The starting design was an 81-residue minibinder set against a bacterial YchJ-like middle NTF2-like domain-containing protein.

Target sequence: MQHCPCGSEQTFANCCEKYISGKESAPTAEILMRSRYSAYVTGNIDYIVATHHERDRDALEVNEIKTWSENSKWLGLKIVSTEKGGEKDTEGKVEFIANFDIAGSKQAHHEMSEFKKVDGKWYFVDGHQVHQSYTRNSPKLGRNDPCSCGSGKKFKKCCGA

Starting binder: MEEDFDFDFEEFEELEDFLGHKGFMYSFFYHLLKILYKKFGEREAKEFVRELLREIKKNPKKPRKIFRRFFERLFRLLKRQ

In silico complex, binder last:
């Protein structure tokens, strides 16, 4: 038995295929995220475009989305956390890690994605890579850069210690 | 342990300011640059970004064509190995 690419332990037919084919709408942000990942794996670019929030849909780089989908060997999806995004919510966030191999190099894409429900249907709005997070107050300073305090010491030996 | 990768050079910061550090273009391009950096080293990654920034500055009204051309070039560079 072949499991769905999204990692749900169901078959593709019983999991993401019904959303990708348009038979059903994803009832939660997490389910939408899983179905969009499966669409990347199966090369269904139309589903990826159609489930993007319409505000920015016309600006999508469709050729580049296709390039990522088609040139990657997709290795798995892990849902790390969710914030809202349930059936009764109108907004939600899904944090996930998607593993893929492109050009012979294994990569991990870690993203916090935002979703909104419009007219009863969930749409992807935007995503931020987690490792480039704004959790740092001064993301420009590297450990070996001069400290911004003016001491003349490296950041890691001064304010970053 | 997670990979402790960080583009720590001015040219990448300037590119991030242009891209807005979010969305599909940022994410996909970031992964490709990371691969370039790991396969060919920091010097190659810096030169690629510098060239991209020079082209953007020459034609700031047509960024999509510039990015598309650089994505294609990046794939060619990565496939040489």
């Amino acid at each position: 038995m072949q499991h769905c690419p999204c990692g749900s332990e169901q078959t593709f037919a019983n999991c993401c295929e019904k959303y990708i084919s348009g038979k059903e709408s994803a009832p939660t942000a997490e389910i939408l995220m899983r179905s969009r990942y499966s669409a990347y794996v199966t090369g269904n670019i139309d589903y990826i475009v159609a489930t993007h929030h319409e505000r920015d849909r016309d600006a999508l780089e469709v050729n580049e989305i296709k390039t990522w989908s088609e040139n990657s060997k997709w290795l798995g999806l892990k849902i790390v956390s969710t914030e809202k995004g349930g059936e009764k919510d109108t907004e939600g966030k899904v944090e996930f890690i998607a593993n893929f191999d492109i050009a012979g190099s294994k990569q991990a894409h870690h993203e916090m994605s935002e979703f909104k429900k419009v007219d009863g249907k969930w749409y992807f709005v935007d995503g931020h890579q987690v490792h480039q997070s704004y959790t740092r107050n001064s993301p420009k300073l590297g450990r070996n850069d001069p400290c911004s305090c003016g001491s003349g010491k490296k950041f890691k030996k001064c304010c970053g210690a | 342990m997670e990979e402790d990768f960080d583009f720590d050079f001015e040219e990448f910061e300037e590119l991030e300011d242009f891209l807005g550090h979010k969305g599909f273009m940022y994410s996909f391009f970031y992964h490709l640059l990371k691969i370039l950096y790991k396969k060919f080293g920091e010097r190659e990654a810096k030169e690629f970004v510098r060239e991209l920034l020079r082209e953007i500055k020459k034609n700031p009204k047509k960024p999509r064509k510039i990015f598309r051309r650089f994505f294609e070039r990046l794939f060619r560079l990565l496939k040489r190995q």

Binder helix 2 supplied most of the interface, with F24, F28 and H31 gathered around target W68. From binder helix 4, F71 and F75 rested against the same target helix. All structures were modelled, and every statement about binding came from a computed assessment of the interface, not a measurement.

Each step altered the baseline, the best design so far, and changes were carried forward only where stated.

## Step 1: Position 75

The first change was F to M at position 75, whose ring lay against target T67, N71 and I102. Predicted binding was unchanged. Methionine reached the same residues, suggesting that a flexible hydrophobic chain could stand in for the ring.

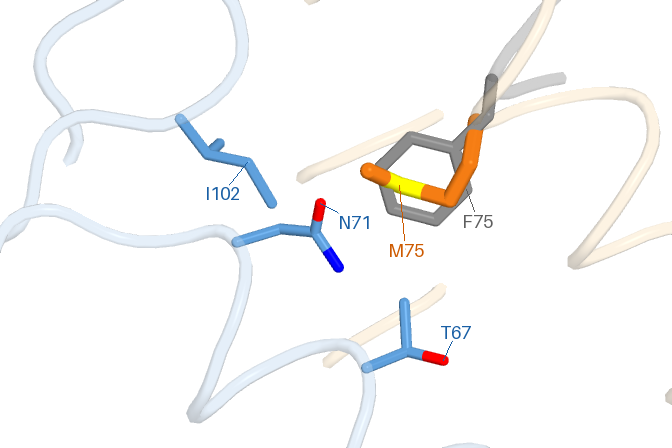
F to M at position 75 beside target T67, N71 and I102, with the old side chain gray, the new one orange and target residues blue. The close-ups each come from a single predicted structure, whose polar contacts are dashed; the text counts only contacts that most of the models share.

## Step 2: Position 22

Binder K22 formed a salt bridge with target D126 and leaned on H128. Changing K to F at position 22 was predicted to impair binding. The ring found no lasting partner, the binder shifted, and its F24 and F28 lost some packing. Losing the charge pair may have contributed.

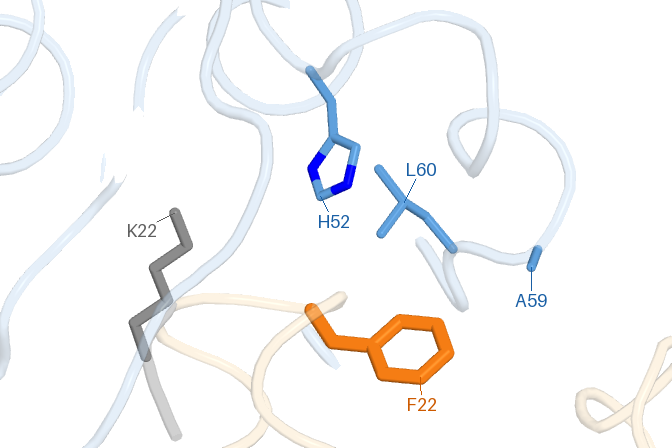
K to F at position 22, with the old binder overlaid on the new pose near target H52, A59 and L60.

## Step 3: Positions 22 and 23

K to F at position 22 was repeated with G to S at position 23, where glycine shared a backbone hydrogen bond with target G127. Predicted affinity held level with the baseline. The serine hydrogen-bonded to target D126, perhaps compensating for the missing salt bridge.

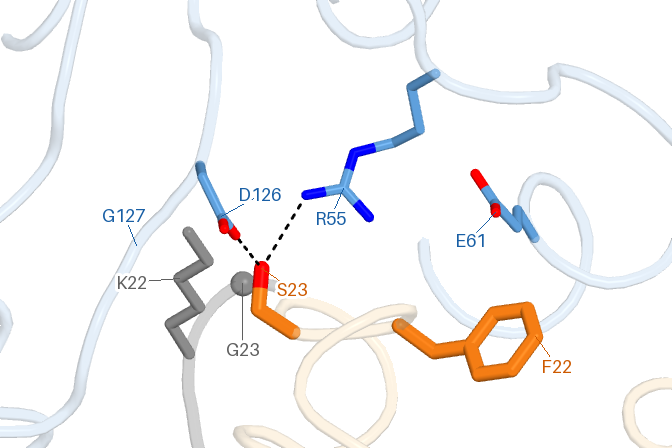
K to F at position 22 and G to S at position 23, with the old binder overlaid, near target R55, E61, D126 and G127.

## Step 4: Position 68

R to A at position 68 shortened a side chain that only grazed target N63 and E64. Predicted binding stayed about the same. Alanine still brushed target E64, so arginine probably contributed little in this pose.

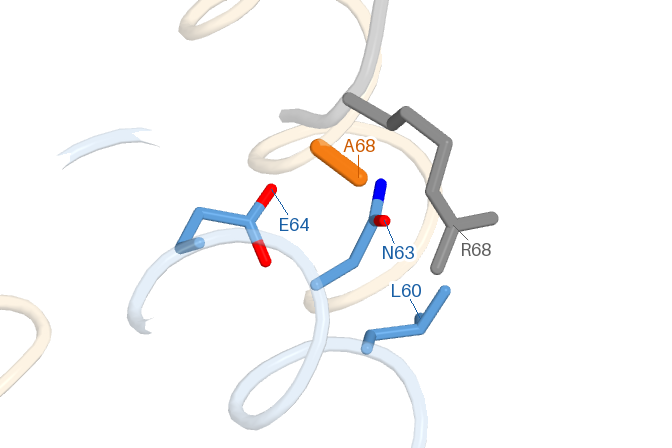
R to A at position 68 beside target L60, N63 and E64.

## Step 5: Position 28

F to Y at position 28 added a hydroxyl to a ring nestled among target E64, T67, W68 and I102. This left predicted affinity essentially unchanged. Tyrosine kept all but the I102 contact, apparently preserving enough aromatic packing.

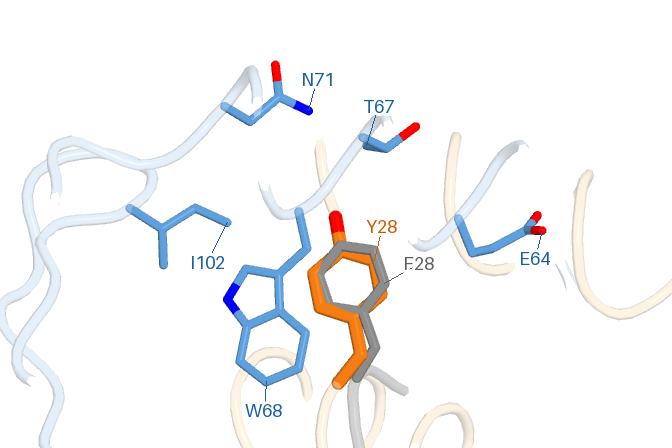
F to Y at position 28 among target E64, T67, W68, N71 and I102.

## Step 6: Positions 64 and 68

R to W at position 64 came with R to Y at position 68. The first arginine touched target A59 and hydrogen-bonded to its backbone, while the second skimmed target N63 and E64. Predicted affinity fell. Tryptophan scarcely reached target L60, tyrosine settled against target E64, and binder F24 exchanged packing partners. The lost hydrogen bond may have mattered, but neither change was tested alone.

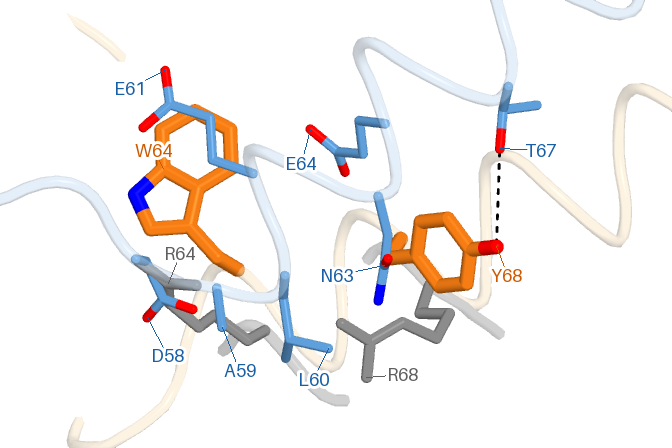
R to W at position 64 and R to Y at position 68 near target A59, L60, N63 and E64.

## Step 7: Position 26

Y to S at position 26 removed a ring that rested on target Q129. Predicted binding was improved, and the change entered the baseline. Serine had no stable contact, but the binder moved and its R68 formed a salt bridge with target E61. The benefit plausibly came from this repositioning.

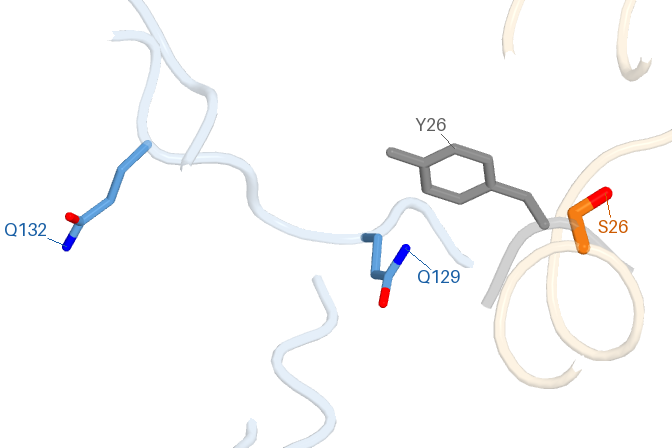
Y to S at position 26 beside target Q129 and Q132.

## Step 8: Position 24

Binder F24 now sat against target Y40, I65 and W68. With F to Y at position 24, predicted affinity rose, and the change was kept. The pose moved again, leaving tyrosine without a consistent partner while binder S26 hydrogen-bonded to target E64. With other packing also lost, the contacts did not readily explain the gain.

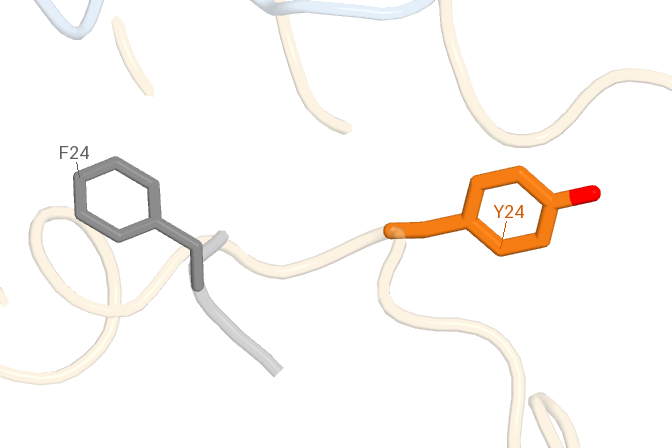
F to Y at position 24, with the old binder overlaid and no target residue near enough to draw.

## Step 9: Position 75

F to L at position 75 replaced the ring still lying on target T67, N71 and I102. Predicted binding was reduced. In a shifted pose, leucine made only glancing contact with those residues. It probably lacked the reach of phenylalanine or methionine, although methionine had been tested on an earlier baseline.

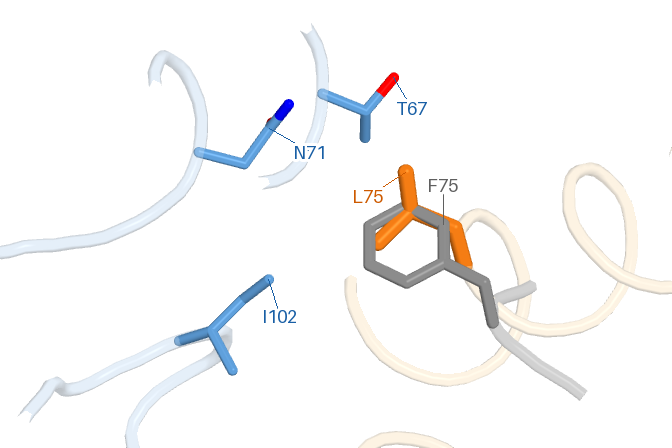
F to L at position 75 beside target T67, N71 and I102.

## Step 10: Position 71

The change F to M at position 71 involved a ring packed against target E64 and T67. There was no appreciable difference in predicted binding. Methionine retained only the E64 contact, but binder F28 also reached that glutamate, possibly offsetting the loss.

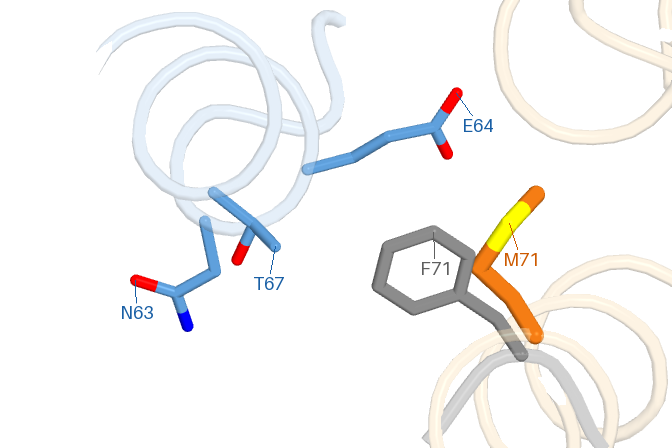
F to M at position 71 beside target N63, E64 and T67.

## Step 11: Positions 22 and 26

K to L at position 22 was paired with S to Y at position 26. The lysine no longer had a steady partner, and the serine hydrogen-bonded to target E64. Predicted affinity increased, and both changes joined the baseline.

Leucine lay against target D56, while the restored tyrosine both packed against and hydrogen-bonded to target E61. In the new pose, binder Y24 gained hydrogen bonds to target H52 and D56. Tyrosine likely suited this polar patch by offering a hydroxyl along with a broad ring, though the gain could not be assigned to either change alone.

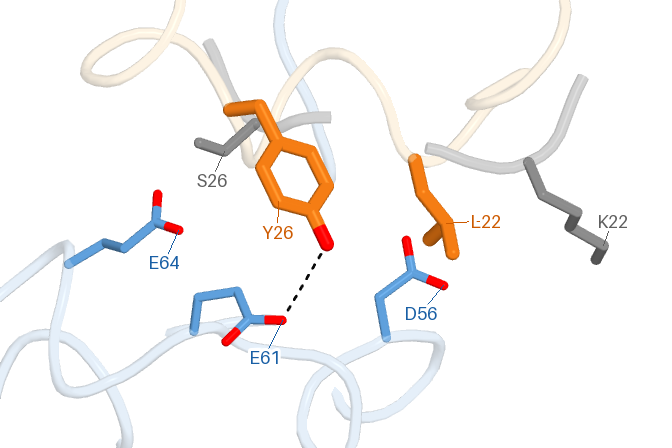
K to L at position 22 and S to Y at position 26 near target D56, E61 and E64.

## Step 12: Positions 7 and 21

Two loop changes came together, F to E at position 7 and H to R at position 21. The phenylalanine had no regular target contact, and the histidine brushed target R55 and D56. Predicted affinity fell sharply. Neither new residue engaged the target, and the shifted binder lost the hydrogen bonds from its Y24 to target H52 and D56, suggesting an indirect effect of one or both changes.

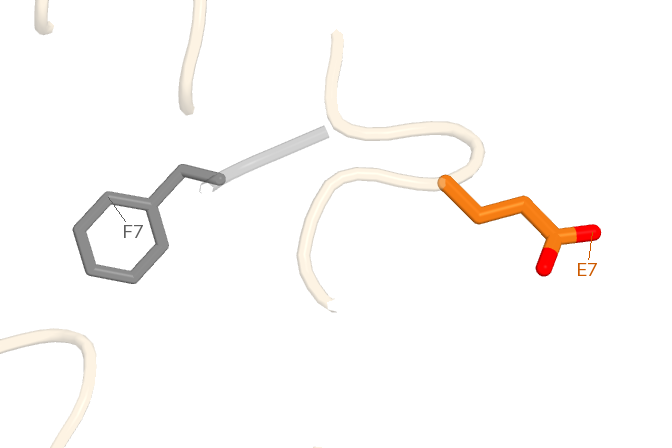
F to E at position 7, with the old binder overlaid and no target residue close enough to show.

## Step 13: Position 16

E to R at position 16 reversed the charge of a residue salt-bridged to target R136. Predicted binding was about unchanged. Arginine merely grazed target H131, so the bridge appeared dispensable.

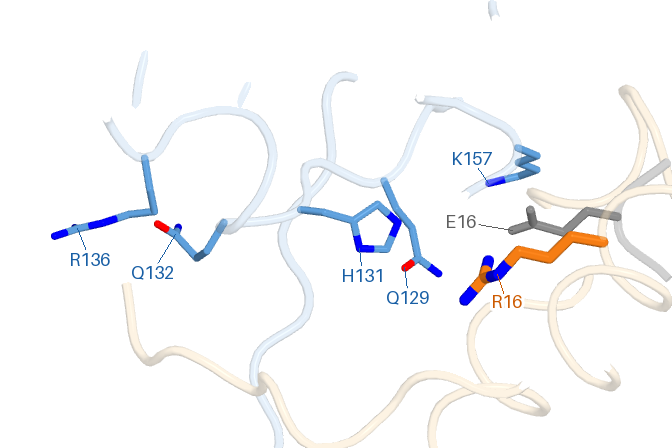
E to R at position 16 near target Q129, H131, Q132, R136 and K157.

## Step 14: Position 26

Y to K at position 26 replaced the ring that touched and hydrogen-bonded to target E61. The change was predicted to impair binding severely. Despite its complementary charge, lysine formed no lasting contact, and binder Y24 lost its bonds to target H52 and D56. Tyrosine at position 26, expendable in the starting pose, seemed to support this later one.

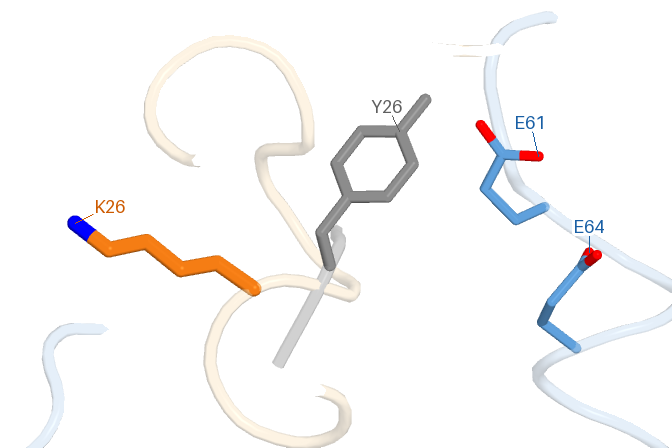
Y to K at position 26 beside target E61 and E64.

## Step 15: Position 28

Binder F28 spanned target T67, W68 and I102. After F to M at position 28, predicted binding was greatly reduced. Methionine held only target W68, the pose shifted, and the same bonds from binder Y24 broke. Given the earlier tolerance of tyrosine, this site probably needed an aromatic ring.

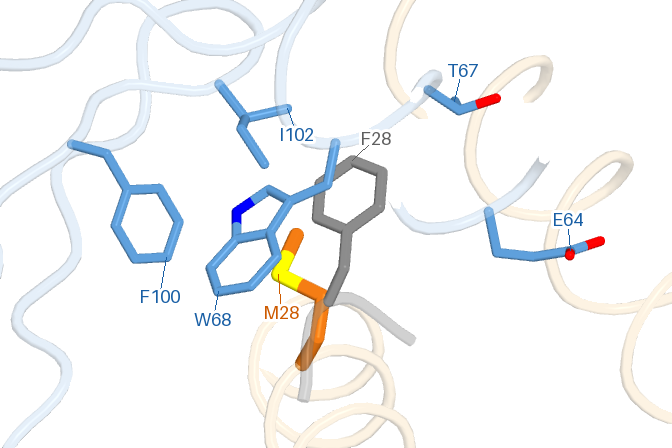
F to M at position 28 among target E64, T67, W68, F100 and I102.

## Step 16: Position 3

E to Y at position 3 altered a loop residue with no persistent target contact. Predicted affinity decreased steeply. Tyrosine found no partner either, yet the binder moved and its Y24 lost hydrogen bonds to target D56 and the V125 backbone. Contacts at position 3 offered no explanation for that movement.

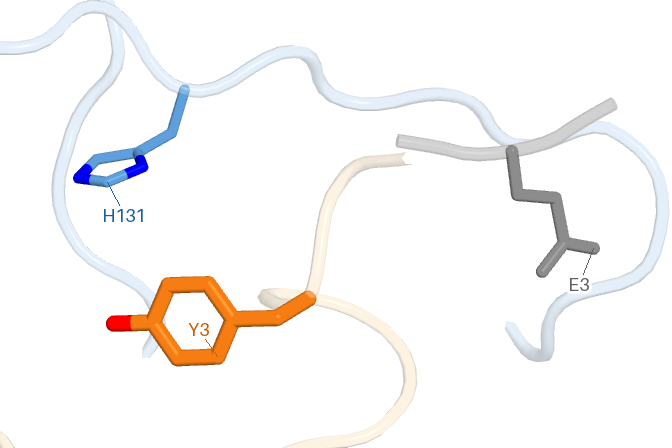
E to Y at position 3, with the old binder overlaid, near target H131.

## The resulting design

The best design came from step 11, with a confidently modelled interface and predicted binding far better than at the start.

Final binder: MEEDFDFDFEEFEELEDFLGHLGYMYSFFYHLLKILYKKFGEREAKEFVRELLREIKKNPKKPRKIFRRFFERLFRLLKRQ

Only K to L at position 22 and F to Y at position 24 distinguished it from the start. Position 26 had returned to tyrosine, now facing target E61 instead of Q129.

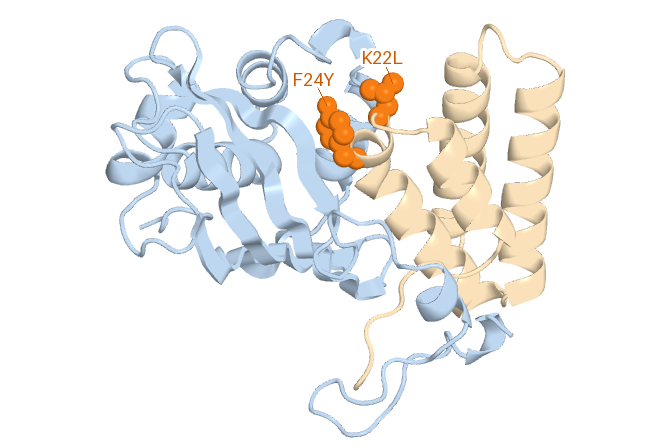
The final complex, with the target pale blue, the binder pale orange and side chains differing from the start as orange spheres.

## What the predictions favored

On binder helix 2, the predictions favored tyrosine at position 24, hydrogen-bonded to target H52, D56 and the V125 backbone. Beside it, they favored leucine at position 22 together with tyrosine at position 26, and an aromatic ring at position 28 against target T67, W68 and I102. On helix 4, long hydrophobic side chains, phenylalanine or methionine, suited positions 71 and 75.

The final interface also included binder R64 and R68 paired with target E61, and binder H31 against target W68, F100 and H109. Binder I35 and K39 met the target stretch from A103 to Q107. Positions 31, 35 and 39 were never varied, so their preferences remained unknown.

The predictions argued against lysine at position 26, methionine at 28, leucine at 75, phenylalanine alone at 22, and paired aromatics at 64 and 68. Even loops with little target contact proved risky to change. Every large predicted loss coincided with broken hydrogen bonds from binder Y24, making that network the clearest feature to preserve.